Interviewer: The target is a bacterial VapC family toxin from a type II toxin-antitoxin system.

Target sequence: MCQEPEFLHGSGLRCSAGGFQRVHVKYLLDTNAWVGFFEGRDGFGRHARQKMEEQPASCGISLASVWEAAIKVGLGKLKLAYDLEKDLPRLVERNGFHFLGLELGDAAAVQALEQIHRDPFDRIQVCQARRLGSTVLSSDPVFEKYGLKRIW

Starting minibinder sequence: MPKLTVSEVVERLRREAEGARHVVVFFRMILLPAVELGALEGILRKPEVRAVLARLRARIKDERDKRAFERGARLALELARRMAAQ

The two are predicted to dock like this:
């Protein structure tokens, strides 16, 4: 029975005439990964860049990461060459990446997540990556402390 | 003459274009996808490309850097045309 997909988006599932189809998100990109990739920033991880270039259809950007970026831009802590609302969707689509929405289960799983660090945007992305079986493309080694694979 | 790769173009834009972050965004948002579709010149004629360039330019605060962005966008276009021809 096909449920309304808008409540289930973010898991890589899409509803089609034949039922749900999976989009495999092997790589979850943290904020620095997609910002550095789209702007060509220095210090961007060479191995992460390779995965994003070679397997873009397996790369996902969590809306939690976009939310974090928006807060940092508003605080003056992050300066972007482009607009998050008007330009980022085109960048994501044209480079073959996917957005990932939040699932209730990801948000709720944070209540039982190990108390290793306090960043709420990282913590929900840990839960997303665990559910999806994704490797995290990030310079932050904290993701390994949660048992996730990490590339940079 | 060896073929241009995406990485080589991005690296060259970083080195040679002042305001390079804006130029790389233009390249990744418009030029590279257009090359990959085999439709570079057709896409460049669309009014949405001018809108994108205007938005990118508007985020640059200094007038000298805006002019540098325009020069960098020209370099990016030249490199995209070379990629399309190979």
């Amino acid at each position: 029975m096909c449920q309304e997909p808008e409540f289930l988006h973010g898991s890589g599932l899409r509803c089609s005439a034949g039922g749900f189809q999976r989009v495999h998100v092997k790589y979850l990109l943290d904020t620095n990964a997609w910002v550095g990739f789209f702007e060509g920033r220095d210090g961007f991880g060479r191995h992460a860049r390779q995965k994003m270039e070679e397997q873009p259809a397996s790369c996902g950007i969590s809306l939690a990461s976009v939310w974090e970026a928006a807060i940092k831009v508003g605080l003056g802590k992050l300066k972007l060459a482009y607009d998050l609302e008007k330009d980022l969707p085109r960048l994501v689509e044209r480079n073959g990446f996917h957005f990932l929405g939040l699932e209730l289960g990801d948000a709720a799983a944070v209540q039982a997540l190990e108390q290793i660090h306090r960043d709420p945007f990282d913590r929900i992305q840990v839960c997303q990556a665990r559910r999806l079986g994704s490797t995290v493309l990030s310079s932050d080694p904290v993701f390994e402390k949660y048992g996730l694979k990490r590339i940079w | 003459m060896p073929k241009l790769t995406v990485s080589e173009v991005v690296e060259r834009l970083r080195r040679e274009a002042e305001g390079a972050r804006h130029v790389v965004v233009f390249f990744r948002m418009i030029l590279l996808p257009a090359v990959e579709l085999g439709a570079l010149e057709g896409i460049l004629r669309k009014p949405e490309v001018r809108a994108v360039l205007a938005r990118l330019r508007a985020r640059i605060k200094d007038e000298r850097d805006k002019r540098a962005f325009e020069r960098g966008a020209r370099l990016a276009l030249e490199l995209a045309r070379r990629m399309a021809a190979q």

Designer: Every structure and binding outcome here is a prediction, with no measurement behind it.

Interviewer: Is the R28N+R55K mutant a stronger or weaker binder than the start?

Designer: Far weaker, in the prediction. Binder Arg28 originally lies against target Phe37 and Phe38 and pairs with Glu53, while binder Arg55 pairs with target Asp87. The mutant has no reliable placement. Asparagine lacks arginine's reach and charge, a plausible cause, but the edits aren't separated.

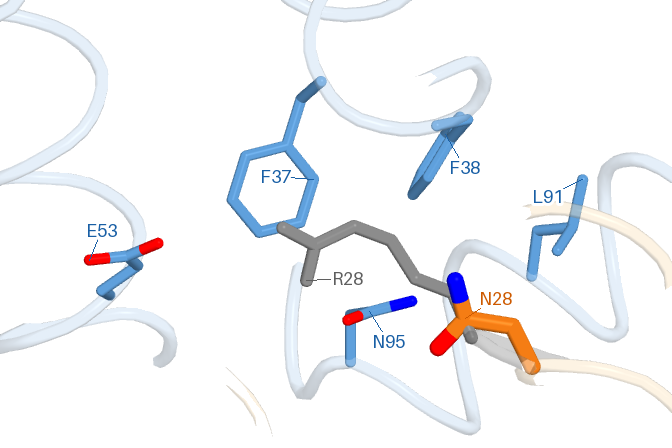
R28N beside target Phe37, Phe38 and Glu53, with the old side chain gray, the new one orange and target residues blue. The close-ups each come from a single predicted structure, whose polar contacts are dashed; some don't hold up in repeat predictions, and the text doesn't count them.

Interviewer: Verdict on R81K?

Designer: Predicted to be very detrimental. Binder Arg81, in helix 5, makes no lasting target contact, yet with lysine the docking becomes uncertain. The contacts don't explain this.

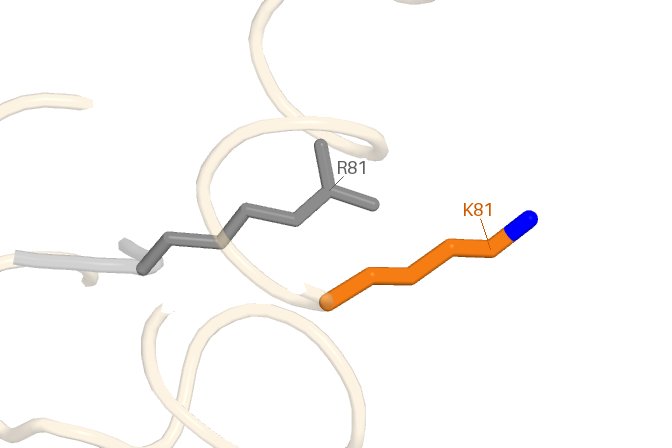
R81K overlaid on the earlier pose, with no target residue close enough to draw.

Interviewer: True or false: R55Y weakens binding.

Designer: True, predicted binding falls sharply, with no dependable pose. Tyrosine cannot replace binder Arg55's salt bridge to target Asp87, which suggests that the charge is useful despite the target's nearby Lys86 and Arg90.

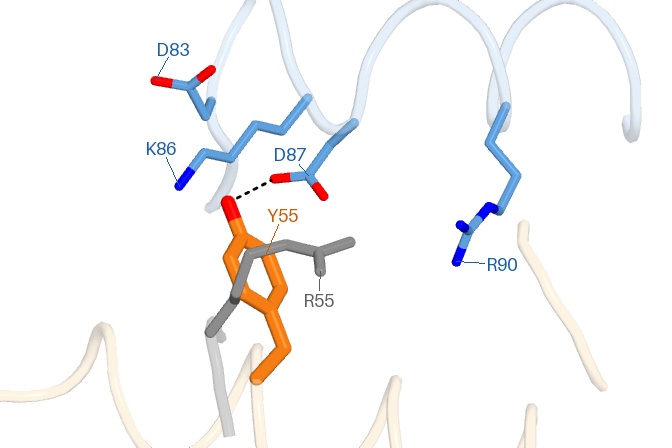
R55Y beside target Lys86, Asp87 and Arg90.

Interviewer: Does H22M+E48R hold the target more firmly?

Designer: No, less firmly, as modelled. Binder His22 rests on target Ala81, and binder Glu48 pairs with target Arg94. The mutant's contacts are uncertain. Reversing the charge could turn attraction into repulsion, though the methionine may also contribute.

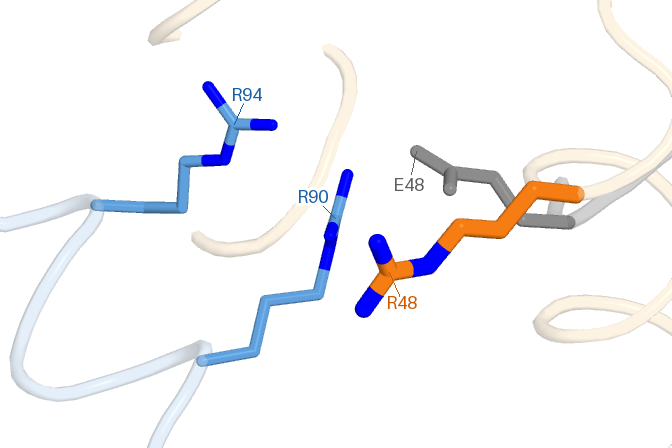
E48R beside target Arg90 and Arg94.

Interviewer: Is R14N stronger or weaker than the running best?

Designer: Much weaker, by prediction. Binder Arg14 reaches from helix 1 to a target loop, touching Gly40 and forming a salt bridge with Asp42. Short, neutral asparagine probably gives up that anchor, and no clear binding arrangement emerges.

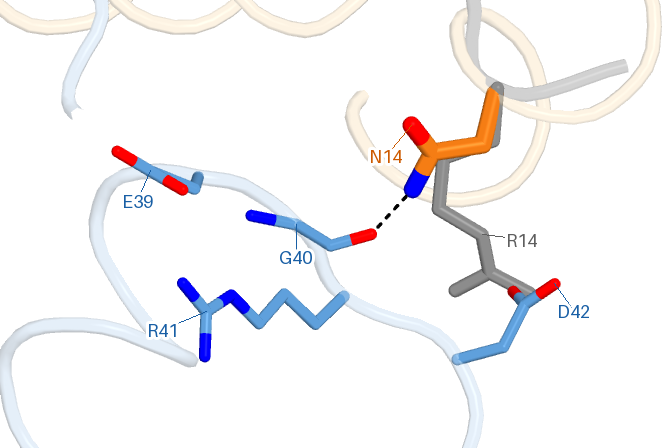
R14N beside target Gly40, Arg41 and Asp42.

Interviewer: Verdict on S7R?

Designer: Neutral, as computed. Binder Ser7 hydrogen-bonds to target Arg49 and Glu53. The new arginine forms a salt bridge with that glutamate but sits near the like-charged Arg49, and binder Arg28 loses its own bridge to Glu53 while gaining contact with target Asn95. These changes may cancel. The start remains the running best.

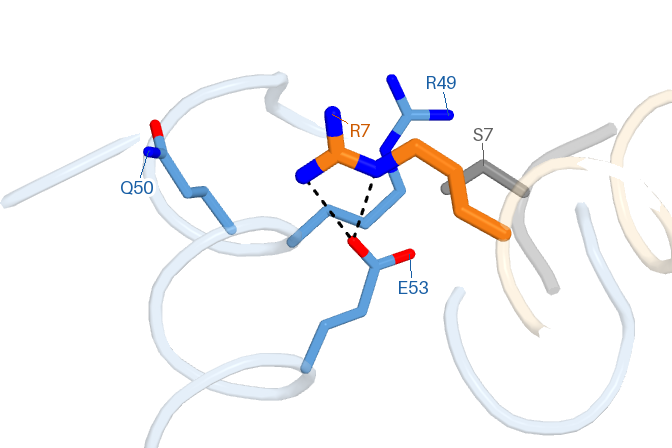
S7R beside target Arg49, Gln50 and Glu53.

Interviewer: True or false: V25F+R55L makes a weaker binder.

Designer: True, it is predicted to be far weaker, and cannot be placed reliably. Binder Val25 nestles among target Glu39, Tyr82 and Leu91, where phenylalanine may be too bulky. Leucine at binder position 55 also removes the charge that pairs with target Asp87. Either could be responsible.

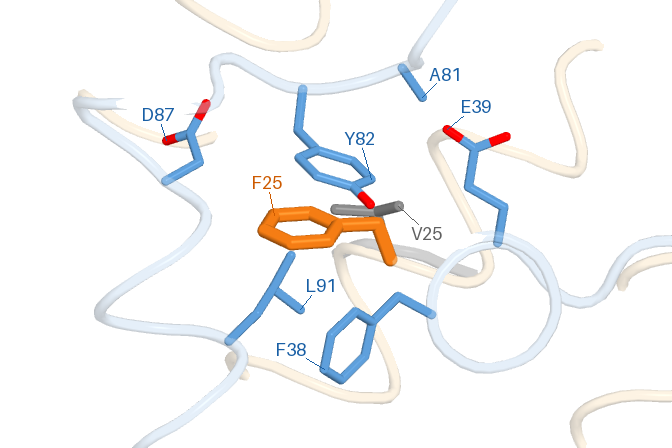
V25F overlaid on the earlier pose, beside target Glu39, Tyr82 and Leu91.

Interviewer: I'm curious whether L31R leaves the target more firmly bound.

Designer: No, less firmly, in the prediction. Binder Leu31 has no persistent target contact, whereas arginine leans on target Arg94. New salt bridges appear elsewhere, but binder Arg28 loses its bridge to target Glu53, and binder Met29 its backbone hydrogen bond to target Arg94. Those losses may outweigh the gains.

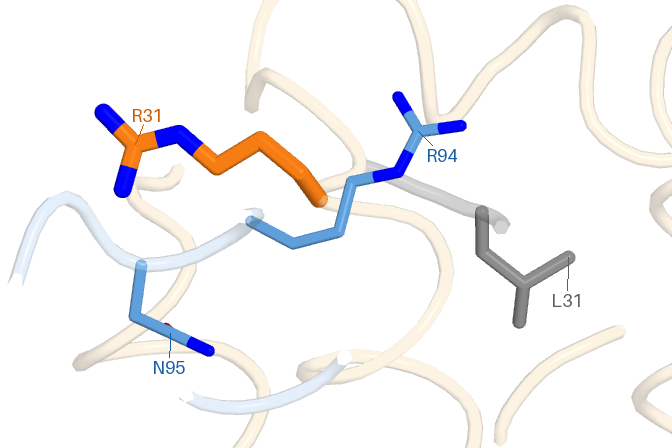
L31R beside target Arg94 and Asn95, with the old binder overlaid on the new pose.

Interviewer: Is V6P+V49T stronger or weaker than the running best?

Designer: Stronger, as modelled, and both edits carry forward. These binder positions, in helices 1 and 4, make no steady target contact before or after. The effect may be indirect, and neither edit can take the credit alone.

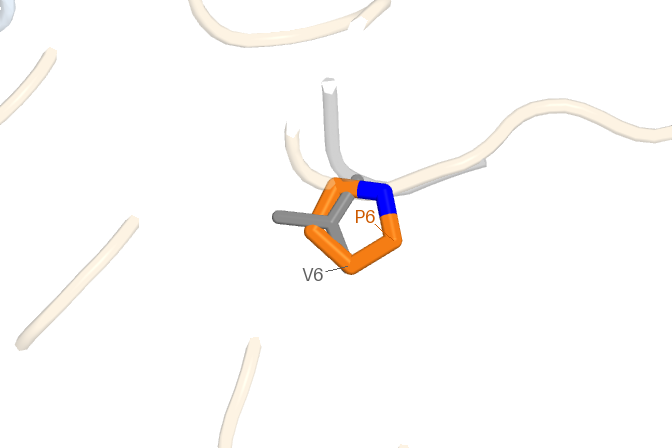
V6P, with no target residue close enough to draw.

Interviewer: Verdict on A51E?

Designer: Beneficial in the prediction, so it joins the running best. Neither alanine nor glutamate at this helix 4 position consistently touches the target here, and binder Arg55 now sits near the like-charged target Lys86. That doesn't explain the gain, though extra negative charge may suit the target's basic side chains.

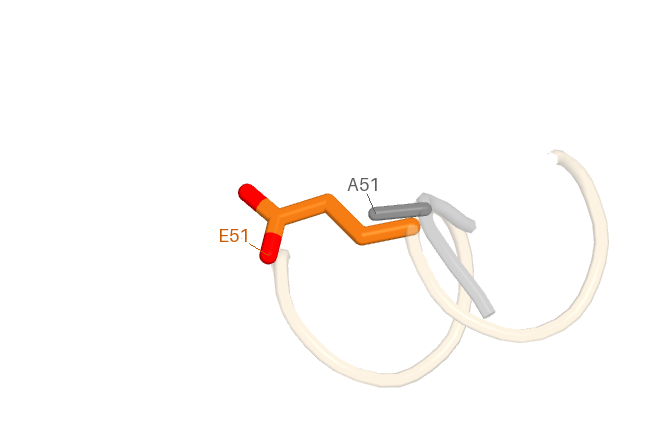
A51E, with no target residue close enough to draw.

Interviewer: True or false: G19Q weakens binding.

Designer: True, computed binding drops steeply and the pose becomes uncertain. Binder Gly19 sits in a loop without lasting target contact. Glycine may permit a backbone turn that glutamine disfavors.

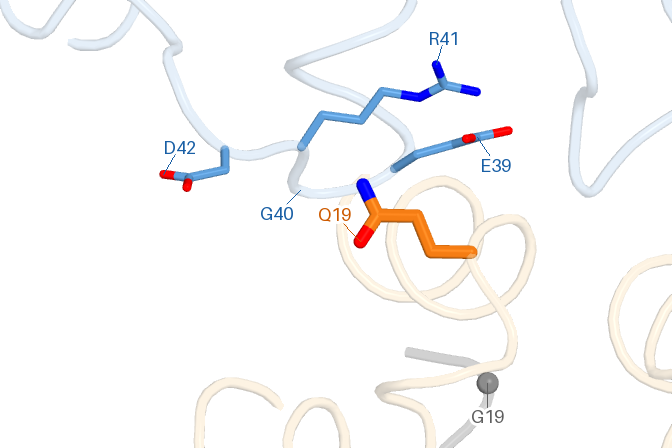
G19Q overlaid on the earlier pose, near target Glu39, Gly40, Arg41 and Asp42.

Interviewer: Does R14E+R59I hold the target more firmly?

Designer: No, far less firmly, by prediction, with no trustworthy pose. Binder Arg14 pairs with target Asp42, which glutamate would likely repel. Binder Arg59 hydrogen-bonds to the backbone of target Ala81 and Tyr82, which isoleucine's side chain cannot do. Both losses may matter.

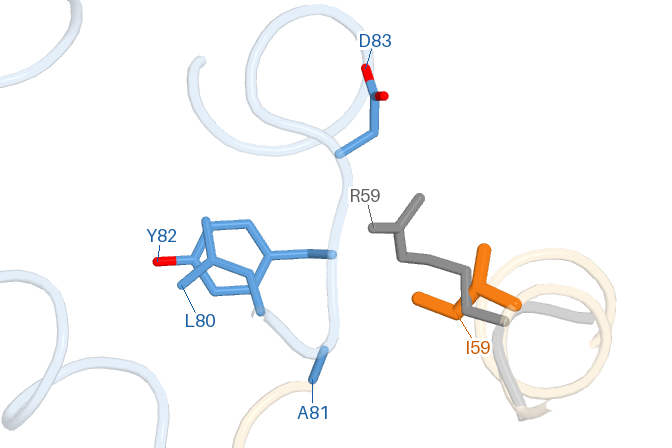
R59I overlaid on the earlier pose, beside target Leu80, Ala81 and Tyr82.

Interviewer: Is V24S a stronger or weaker binder?

Designer: Much weaker, as modelled. Binder Val24, in helix 2, presses against target Glu39 and Gly40. The mutant's placement is unclear, but smaller, polar serine probably fills that space poorly.

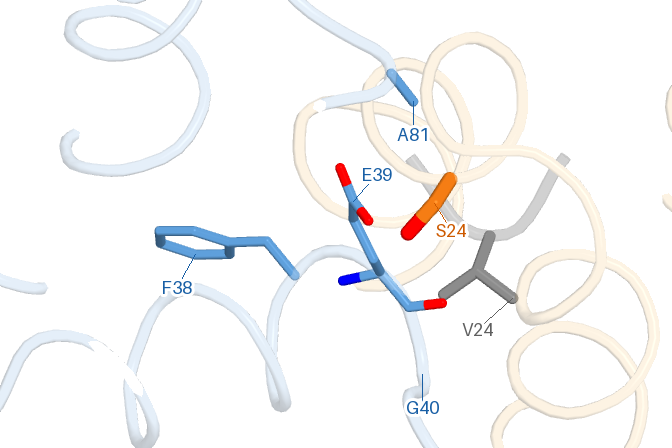
V24S overlaid on the earlier pose, beside target Phe38, Glu39 and Gly40.

Interviewer: Verdict on E36R?

Designer: Predicted to be beneficial, and it carries forward. Binder Glu36, in helix 2, has no stable target contact, and arginine only grazes target Arg94. Binder Arg21 gains a hydrogen bond to the backbone of target Lys79, so the benefit may be indirect.

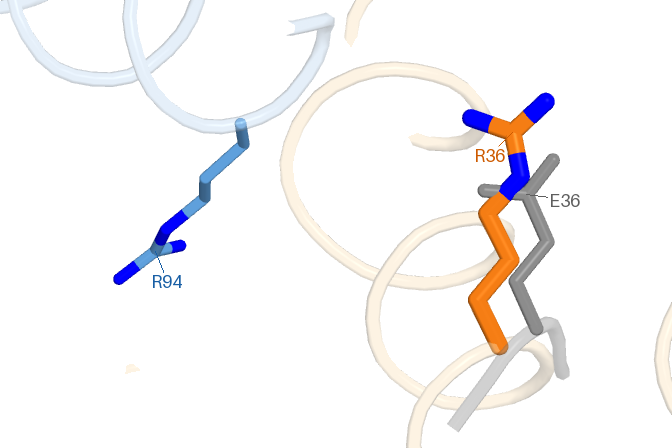
E36R near target Arg94.

Interviewer: True or false: L37A+R45E makes a weaker binder.

Designer: False; predicted binding barely shifts, and neither edit is kept. Neither position engages the target steadily, before or after. Binder Arg21 loses its bond to target Lys79, and binder Arg28 its packing against target Asn95, apparently at little cost.

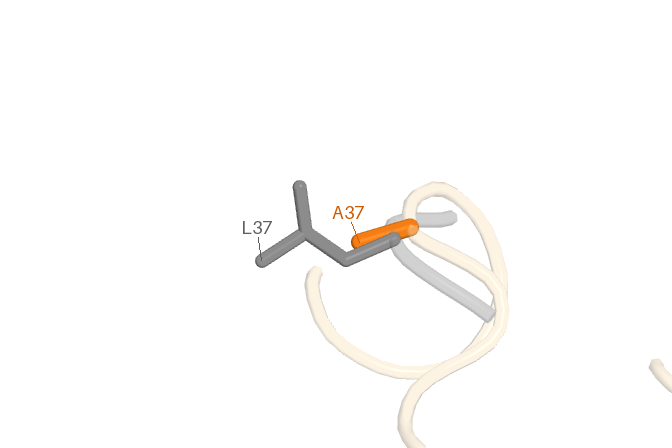
L37A from the paired edits, with no target residue close enough to draw.

Interviewer: I'm curious whether L37A alone holds the target more firmly.

Designer: No, about as firmly, as computed, so the running best stands. Alanine, like leucine, makes no lasting target contact. Binder Arg28 again stops resting against target Asn95, suggesting that this packing matters little.

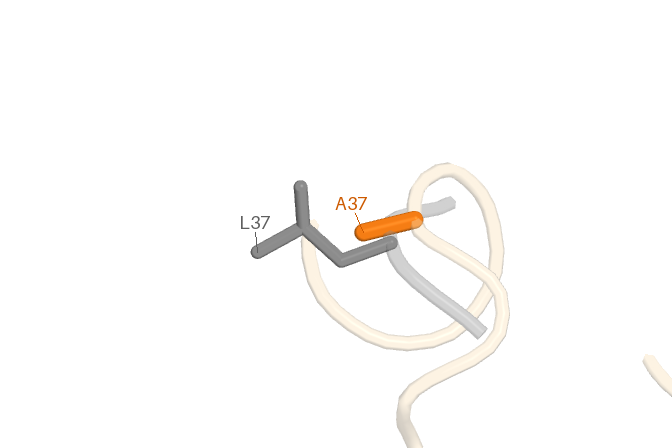
L37A alone, with no target residue close enough to draw.

Interviewer: Which design is best overall?

Designer: The one carrying V6P+E36R+V49T+A51E, predicted to bind far better than the start, with a confidently modelled interface.

Its sequence: MPKLTPSEVVERLRREAEGARHVVVFFRMILLPAVRLGALEGILRKPETREVLARLRARIKDERDKRAFERGARLALELARRMAAQ

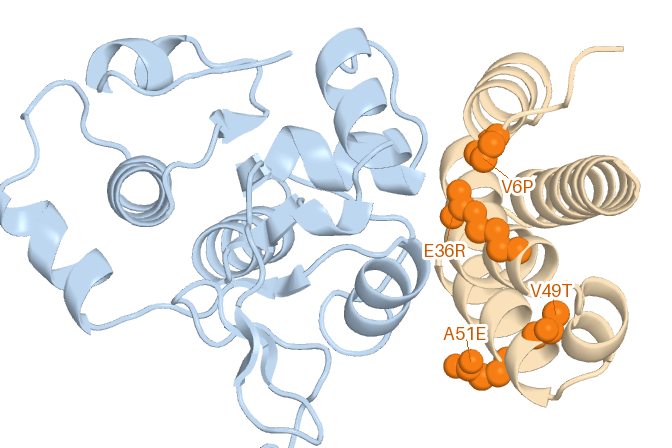
The whole final complex, with the target pale blue, the binder pale orange and side chains that differ from the start as orange spheres.

Interviewer: What does this target want from a binder?

Designer: The predictions favor a compact hydrophobic center on binder helix 2: Val24 against target Glu39 and Gly40, Val25 against target Tyr82 and Leu91, and Met29 against target Asp87, Arg90 and Leu91.

Around it, they favor long, charged side chains. Binder Arg14, Arg28 and Arg55 pair with target Asp42, Glu53 and Asp87 respectively, and binder Arg59 bonds to the target backbone at Ala81 and Tyr82. Binder Glu48 meets target Arg90 and Arg94, and in the final model binder Glu51 also bridges to that Arg90. Single edits support binder positions 14, 24 and 55 most directly; the others rest on contacts or paired edits, or, for position 51, a gain that precedes its bridge.

The predictions argue against shrinking Val24, stripping charge from the anchors, or adding contacts at the expense of existing ones. They also favor keeping binder Gly19 and Arg81, since positions without steady target contact can shift modelled binding in either direction.